Design review of a minibinder against a Burkholderia DUF3806 domain-containing protein

Target sequence: MRKTLETITPLTDADLAVFDRMRRWLLEPLDDGHEFLYDSIRGKLLIVQAVLMAKRFGPHNVLELQALGVAFGDALAQKLDLAWMISDSAHFGREPVLNLPGTSLAIGAFTAIQKRVVQGEPVDVPALFDAFCQSTERLIRPRRSLWGRVFGRRLA

Starting binder sequence: MIVTKEEFAVAKYLLVMKGKMTKEEAKKLFKKNAEGEDTVDLEDIDKDHVDLIKEEISSIKKFL

The site is a largely helical surface of the target, where Pro29, Leu30, Leu46, Ile47, Ala50, Val51, Met53 and Ala54 form a nonpolar patch. Binder helix 1 lies across it, helix 2 meets the edge around target Asp31 and His34, and helix 3 reaches target Gln49, Asp124 and Pro126. All structures and binding effects described here are computed, not measured.

1. The starting design receives phenylalanine in place of Val16, which touches target Pro29, and arginine in place of Lys27, which touches target Asp31. Predicted binding is about the same, so the start remains the current lead. Phe16 still meets Pro29 and Arg27 forms a salt bridge with Asp31, but binder Met17 and Lys23 lose their packing against Pro29, possibly cancelling any gain.

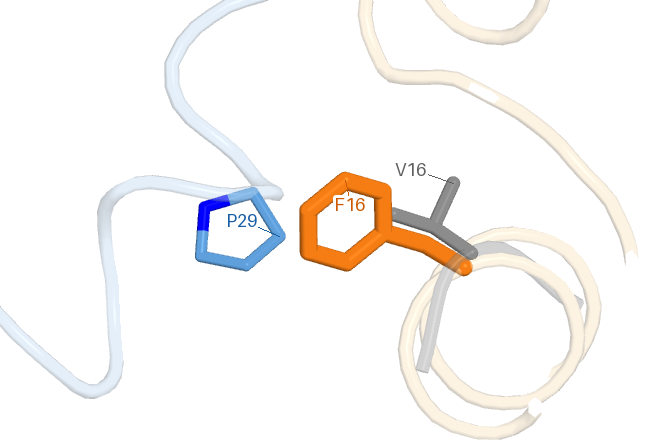
Phenylalanine (orange) in place of Val16 (gray), with target Pro29 (blue). In every panel, a dashed line is a polar contact in that particular model; only those that persist from model to model count as bonds in the text.

2. This trial puts serine in place of Glu6, which touches target Leu37, and alanine in place of Tyr13. The tyrosine hydrogen-bonds to the target's Leu26 backbone and sits among Pro29, Leu30, Ile47, Ala50 and Val51. A far weaker binder is expected. Ser6 only grazes the target, and Ala13 retains just Pro29 and Leu30. Emptying the tyrosine's pocket is the likely main cause, though the substitutions are not tested separately.

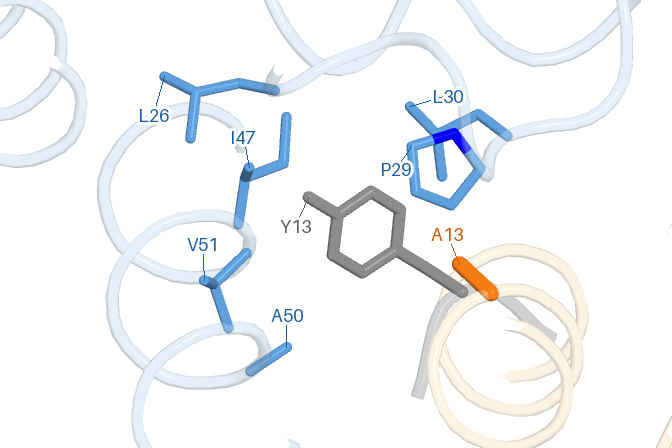
Alanine in place of Tyr13, with target Leu26, Pro29, Leu30, Ile47, Ala50 and Val51.

3. Arginine goes in place of Phe30, which rests on target His34, and methionine in place of Phe63, which spans target Gln49, Met53, Asp124 and Pro126. The variant is expected to be a weaker binder. Arg30 hardly reaches the target and Met63 keeps only Gln49, so the loss of either ring could be responsible.

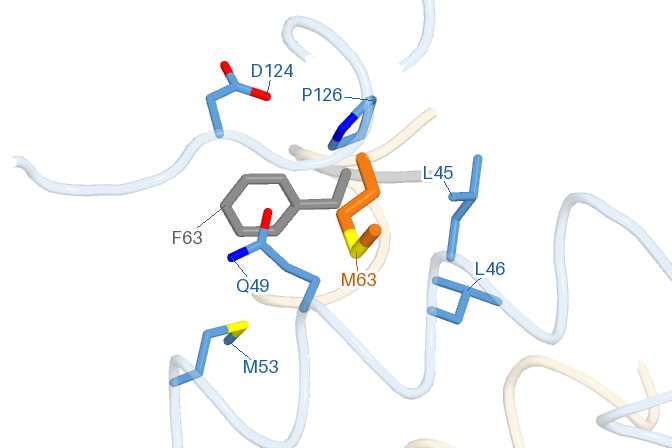
Methionine in place of Phe63, with target Gln49, Met53, Asp124 and Pro126.

4. Leucine is tried in place of Met17, which touches target Pro29, Val51 and Phe57 and has a backbone hydrogen bond to Arg56. The result is expected to be a stronger binder and becomes the current lead. Leu17 gives up Arg56 and Phe57 and settles among target Pro29, Ala50, Val51 and Ala54. Its compact, branched side chain may fit this nonpolar spot better than flexible methionine.

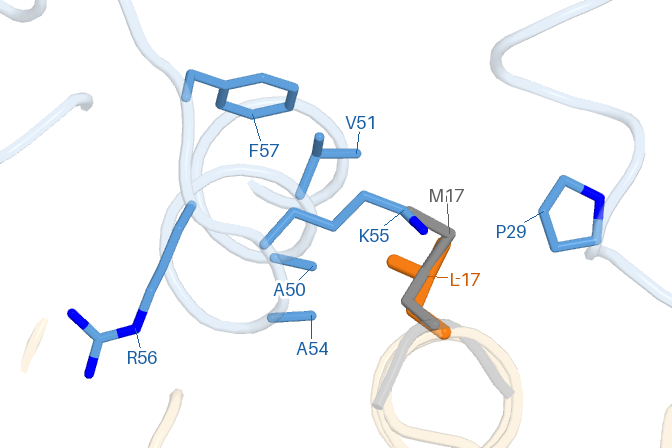
Leucine in place of Met17, with target Pro29, Ala50, Val51, Ala54 and Phe57.

5. Methionine stands in place of Lys12, which forms a salt bridge with target Asp31 and touches His34. Expected binding is essentially unchanged, and the substitution is not kept. Met12 merely brushes target Leu30. The bridge may be dispensable, or new ones from binder Glu6 and Glu7 to target Arg42 may compensate.

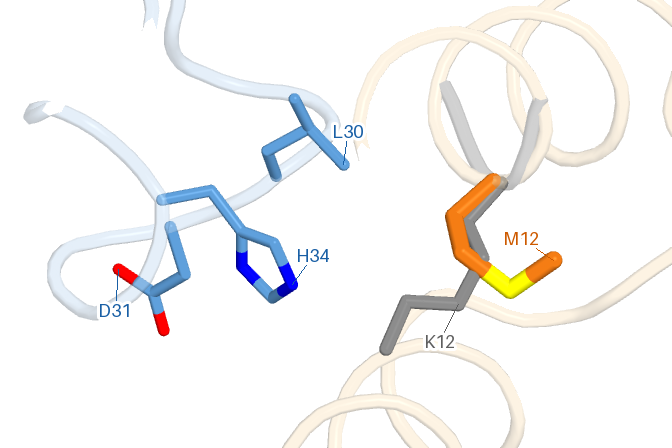
Methionine in place of Lys12, with target Leu30, Asp31 and His34.

6. The substitutions are tryptophan in place of Tyr13, the pocket residue bonded to target Leu26, and glycine in place of Ala26, which grazes target Asp31. Together they are expected to give a far weaker binder. Trp13 keeps the nonpolar contacts but lacks the hydrogen bond, and binder Leu17 loses target Ala50 and Val51. The larger ring may crowd its neighbor, while glycine may loosen helix 2.

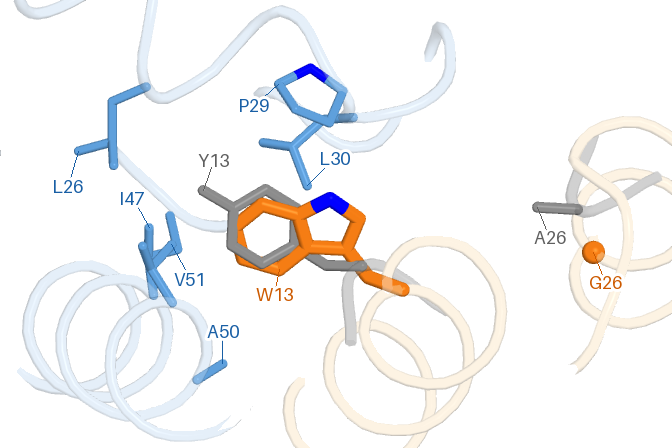
Tryptophan in place of Tyr13 and glycine in place of Ala26, with target Leu26, Pro29, Leu30 and Val51.

7. Lysine goes in place of Leu17, which lies among target Pro29, Ala50, Val51 and Ala54. The prediction is a far weaker binder. Lys17 holds on to Ala54 alone, probably because a charged group is costly to bury among these nonpolar residues.

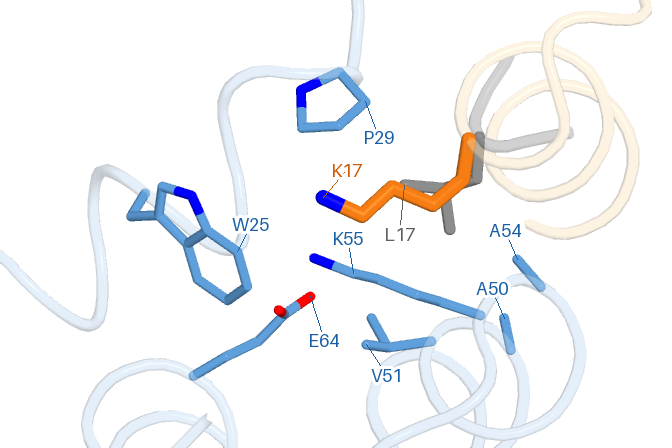
Lysine in place of Leu17, with target Pro29, Ala50, Val51 and Ala54.

8. This trial combines phenylalanine in place of Val10, which touches target Leu37 and Leu46, with leucine in place of Phe63, whose ring extends to target Asp124 and Pro126. It is expected to yield a far weaker binder. Phe10 adds target Ile47 and Ala50, while binder Tyr13 and Leu17 lose Ala50. Leu63 trades Asp124 and Pro126 for Leu46 and Ala50. Crowding at the center and shorter reach from helix 3 are both plausible causes.

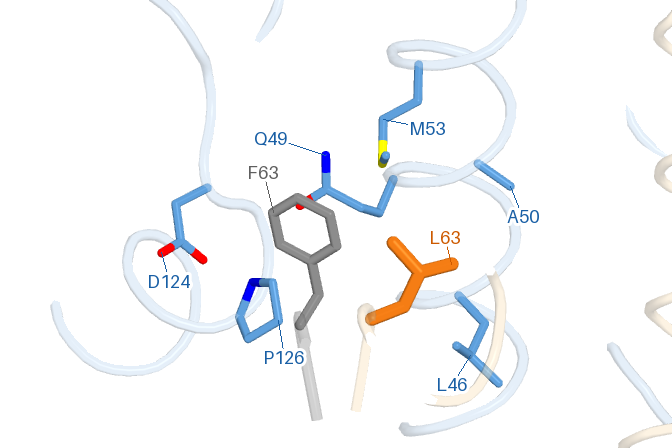
Leucine in place of Phe63, with target Leu46, Gln49, Met53, Asp124 and Pro126.

9. Arginine is put in place of Ala9, which touches target His34, and alanine in place of Phe63, which covers target Gln49, Met53, Asp124 and Pro126. A much weaker binder is expected. Arg9 lies against target Phe36, and Ala63 falls short of Asp124 and Pro126. The missing ring probably matters, although arginine may share the blame.

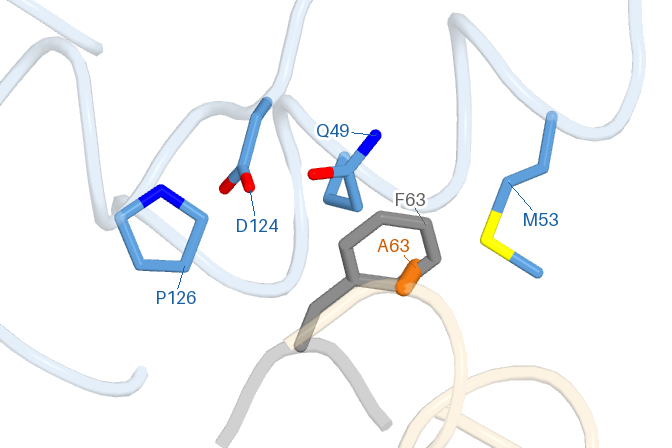
Alanine in place of Phe63, with target Gln49, Met53, Asp124 and Pro126.

10. The current lead receives arginine in place of Tyr13, which fills the pocket by target Leu26, and methionine in place of Ala26, which skims target Asp31. This is expected to be a far weaker binder. No reliable bound arrangement emerges, so contacts cannot explain the result, though a charge would plausibly suit that pocket poorly.

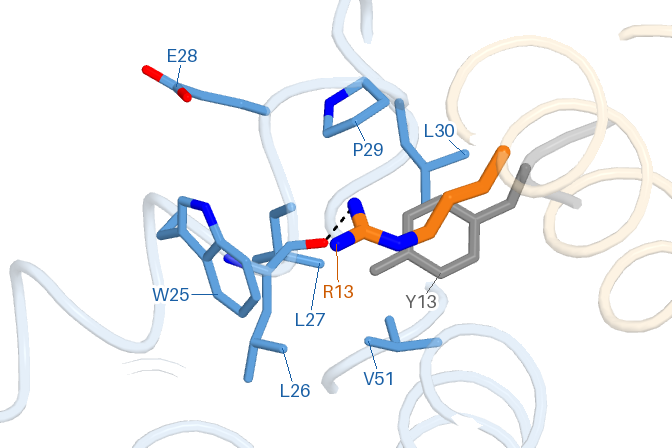
Arginine in place of Tyr13, with target Leu26, Pro29, Leu30 and Val51.

11. Methionine goes in place of Glu6, which touches target Leu37, and glutamate in place of Ser59, which grazes target Met53. Binding is expected to stay level, and neither is kept. Met6 adds target Arg42, Gly43 and Leu46, while Glu59 remains marginal. Extra packing at this edge appears to be worth little.

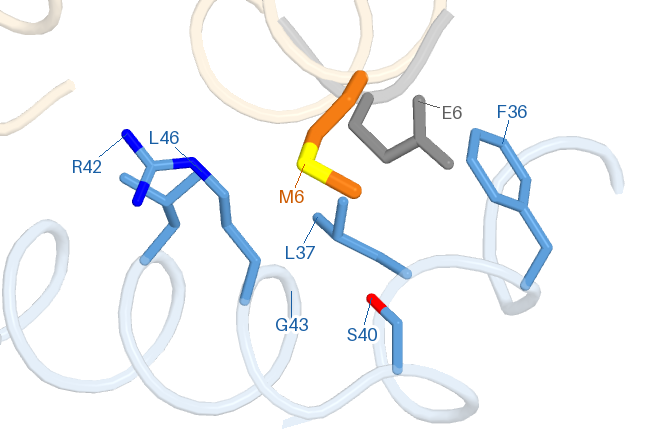
Methionine in place of Glu6, with target Leu37, Arg42, Gly43 and Leu46.

12. Phenylalanine is tried in place of Leu14, which rests on target Ala50 and Met53. The substitution is expected to make a weaker binder. Phe14 keeps both and adds target Ala54, while binder Ile60 loses target Gln49. The ring may be too bulky here, but the contacts offer no clear explanation.

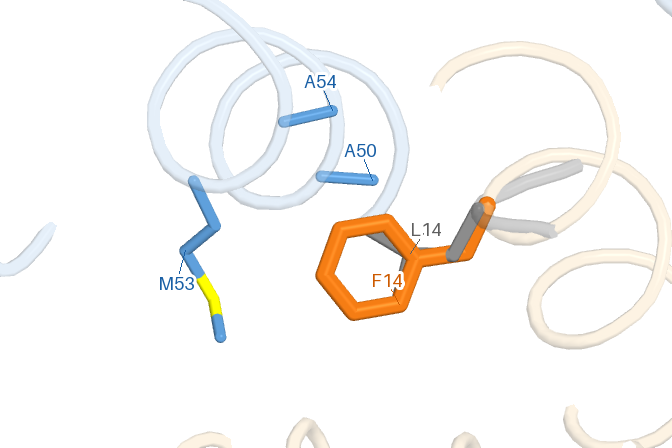
Phenylalanine in place of Leu14, with target Ala50, Met53 and Ala54.

13. Leucine stands in place of Phe30, which lies against target His34. A binder of similar strength is expected, so the current lead stays. The new leucine also meets His34, suggesting that this contact does not need an aromatic ring.

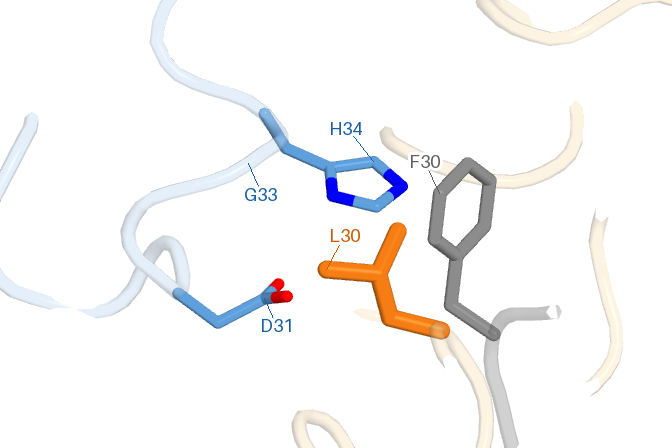
Leucine in place of Phe30, with target Asp31, Gly33 and His34.

14. This trial puts tyrosine in place of Ala26, which scarcely reaches target Asp31. The design is expected to be a far weaker binder. Tyr26 gains target Leu30 and His34, and binder Lys12 loses its salt bridge to Asp31. Since trial 5 tolerates losing that bridge, a bulky ring disturbing the seating of helix 2 seems the likelier cause.

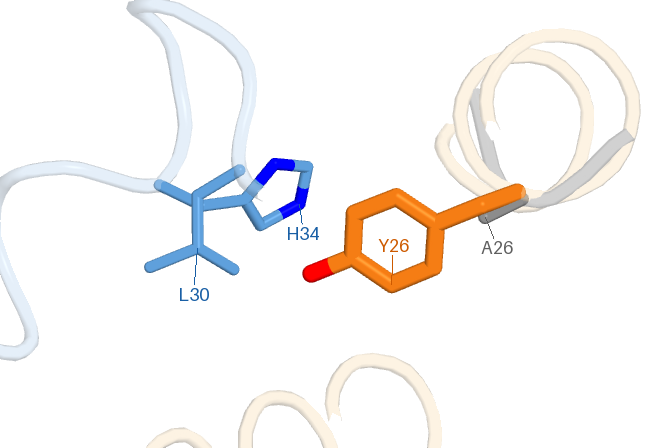
Tyrosine in place of Ala26, with target Leu30 and His34.

15. Aspartate goes in place of Leu17, which covers the patch around target Val51, and phenylalanine in place of Lys23, which touches target Pro29 and bonds to the backbone and side chain of Glu28. The expectation is a far weaker binder. The variant cannot be placed reliably on the target. Charge at position 17 is a likely problem, as in trial 7, and removing the lysine may add to it.

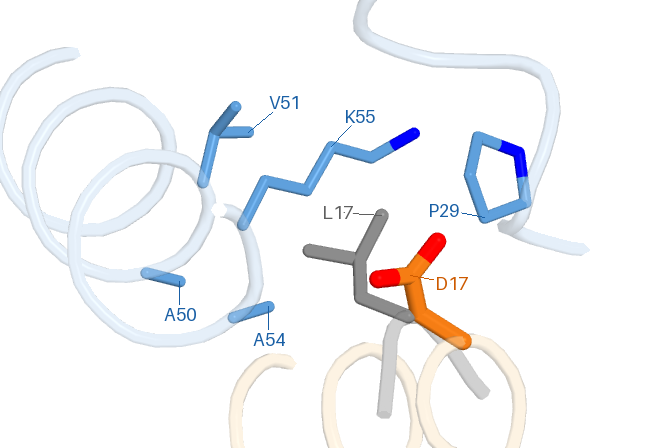
Aspartate in place of Leu17, with target Pro29, Ala50, Val51 and Ala54.

16. The substitutions are leucine in place of Lys12, partner of target Asp31 and His34, and tyrosine in place of Phe63, which spans target Gln49, Met53, Asp124 and Pro126. A stronger binder is expected, and both join Leu17 in the current lead. Leu12 makes no lasting target contact, Tyr63 keeps the old ring's partners, and binder Phe30 gains target Phe36. The hydroxyl may suit the polar surroundings of Asp124, but no new hydrogen bond appears, and neither substitution can be credited alone.

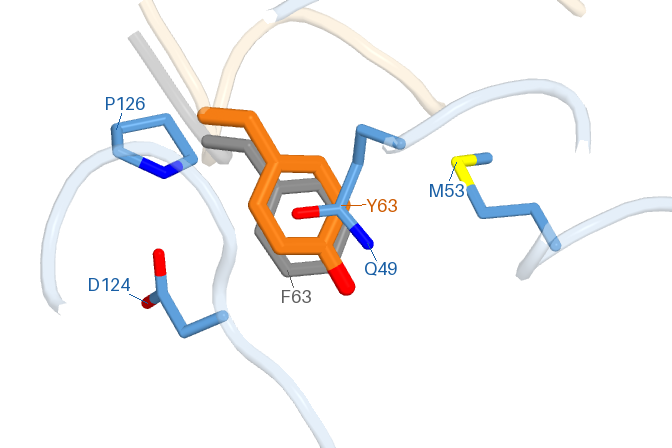
Tyrosine in place of Phe63, with target Gln49, Met53, Asp124 and Pro126.

17. Histidine is tried in place of Lys5, which leans on target Phe36. It is expected to make the binder neither stronger nor weaker, and is not kept. His5 meets the same ring, which seems to accept side chains of different shapes.

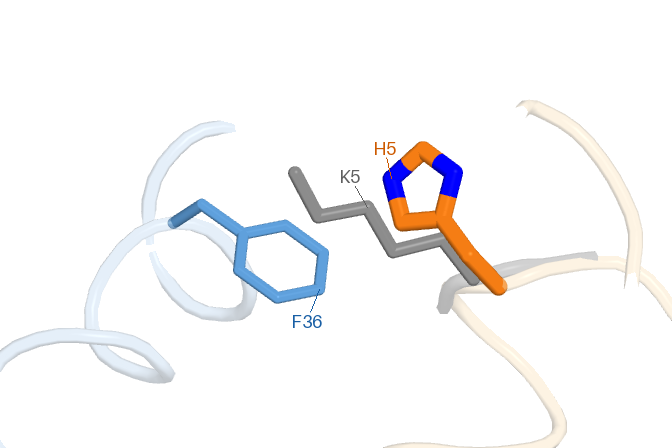
Histidine in place of Lys5, with target Phe36.

18. Arginine goes in place of Lys5, which touches target Phe36, and phenylalanine in place of Leu64, which touches target Leu46. The pair is expected to give a stronger binder and is kept. Arg5 stays on Phe36, while Phe64 spreads over target Leu45, Leu46, Gln49 and Pro126. That broader packing is a plausible source of the gain, though its effect is not separated from the arginine's.

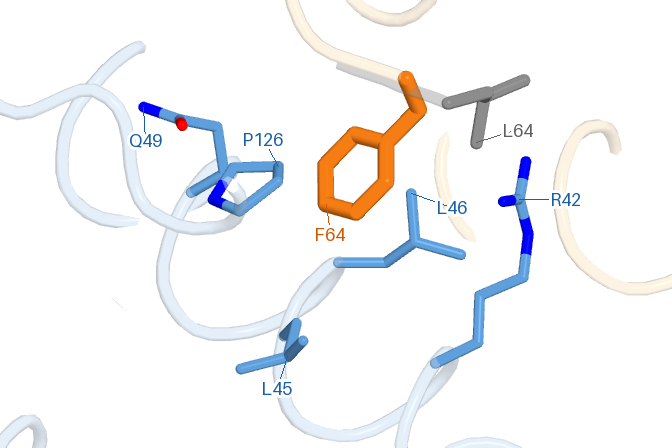
Phenylalanine in place of Leu64, with target Leu45, Leu46, Gln49 and Pro126.

The best design is that of trial 18, carrying Arg5, Leu12, Leu17, Tyr63 and Phe64. It is expected to be a far stronger binder than the start, and its interface is predicted with confidence.

Final binder sequence: MIVTREEFAVALYLLVLKGKMTKEEAKKLFKKNAEGEDTVDLEDIDKDHVDLIKEEISSIKKYF

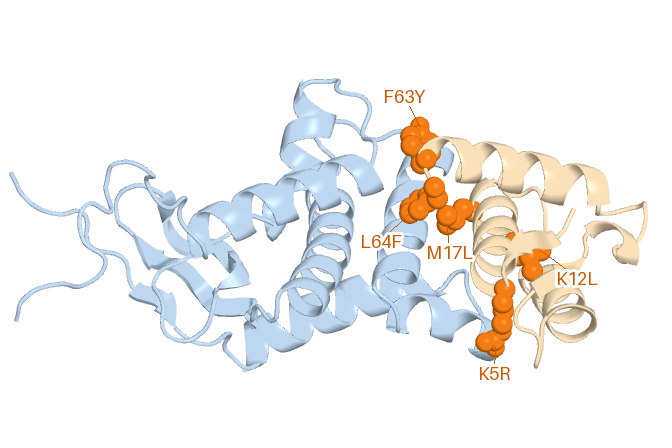
The final complex, with the target pale blue, the binder pale orange and the substituted side chains as orange spheres.

The predictions favor a closely fitted, nonpolar center on binder helix 1. Tyr13 supplies a ring for the pocket and a hydrogen bond to the target's Leu26 backbone, while Leu17 covers target Pro29, Val51 and Ala54. Modest aliphatic side chains suit binder positions 10 and 14. At the binder's C-terminus, the favored designs have aromatic rings at 63 and 64 reaching target Pro126, although that evidence comes from paired substitutions. Binder positions 5, 6, 12, 16, 27 and 59 appear more tolerant, and position 30 accepts leucine as well as phenylalanine.

The predictions disfavor charge at binder position 17 and large rings at 14 and 26. Paired trials also argue against replacing Tyr13, enlarging Val10 or removing the ring at 63. On this target, added contacts or salt bridges do not by themselves signal stronger predicted binding.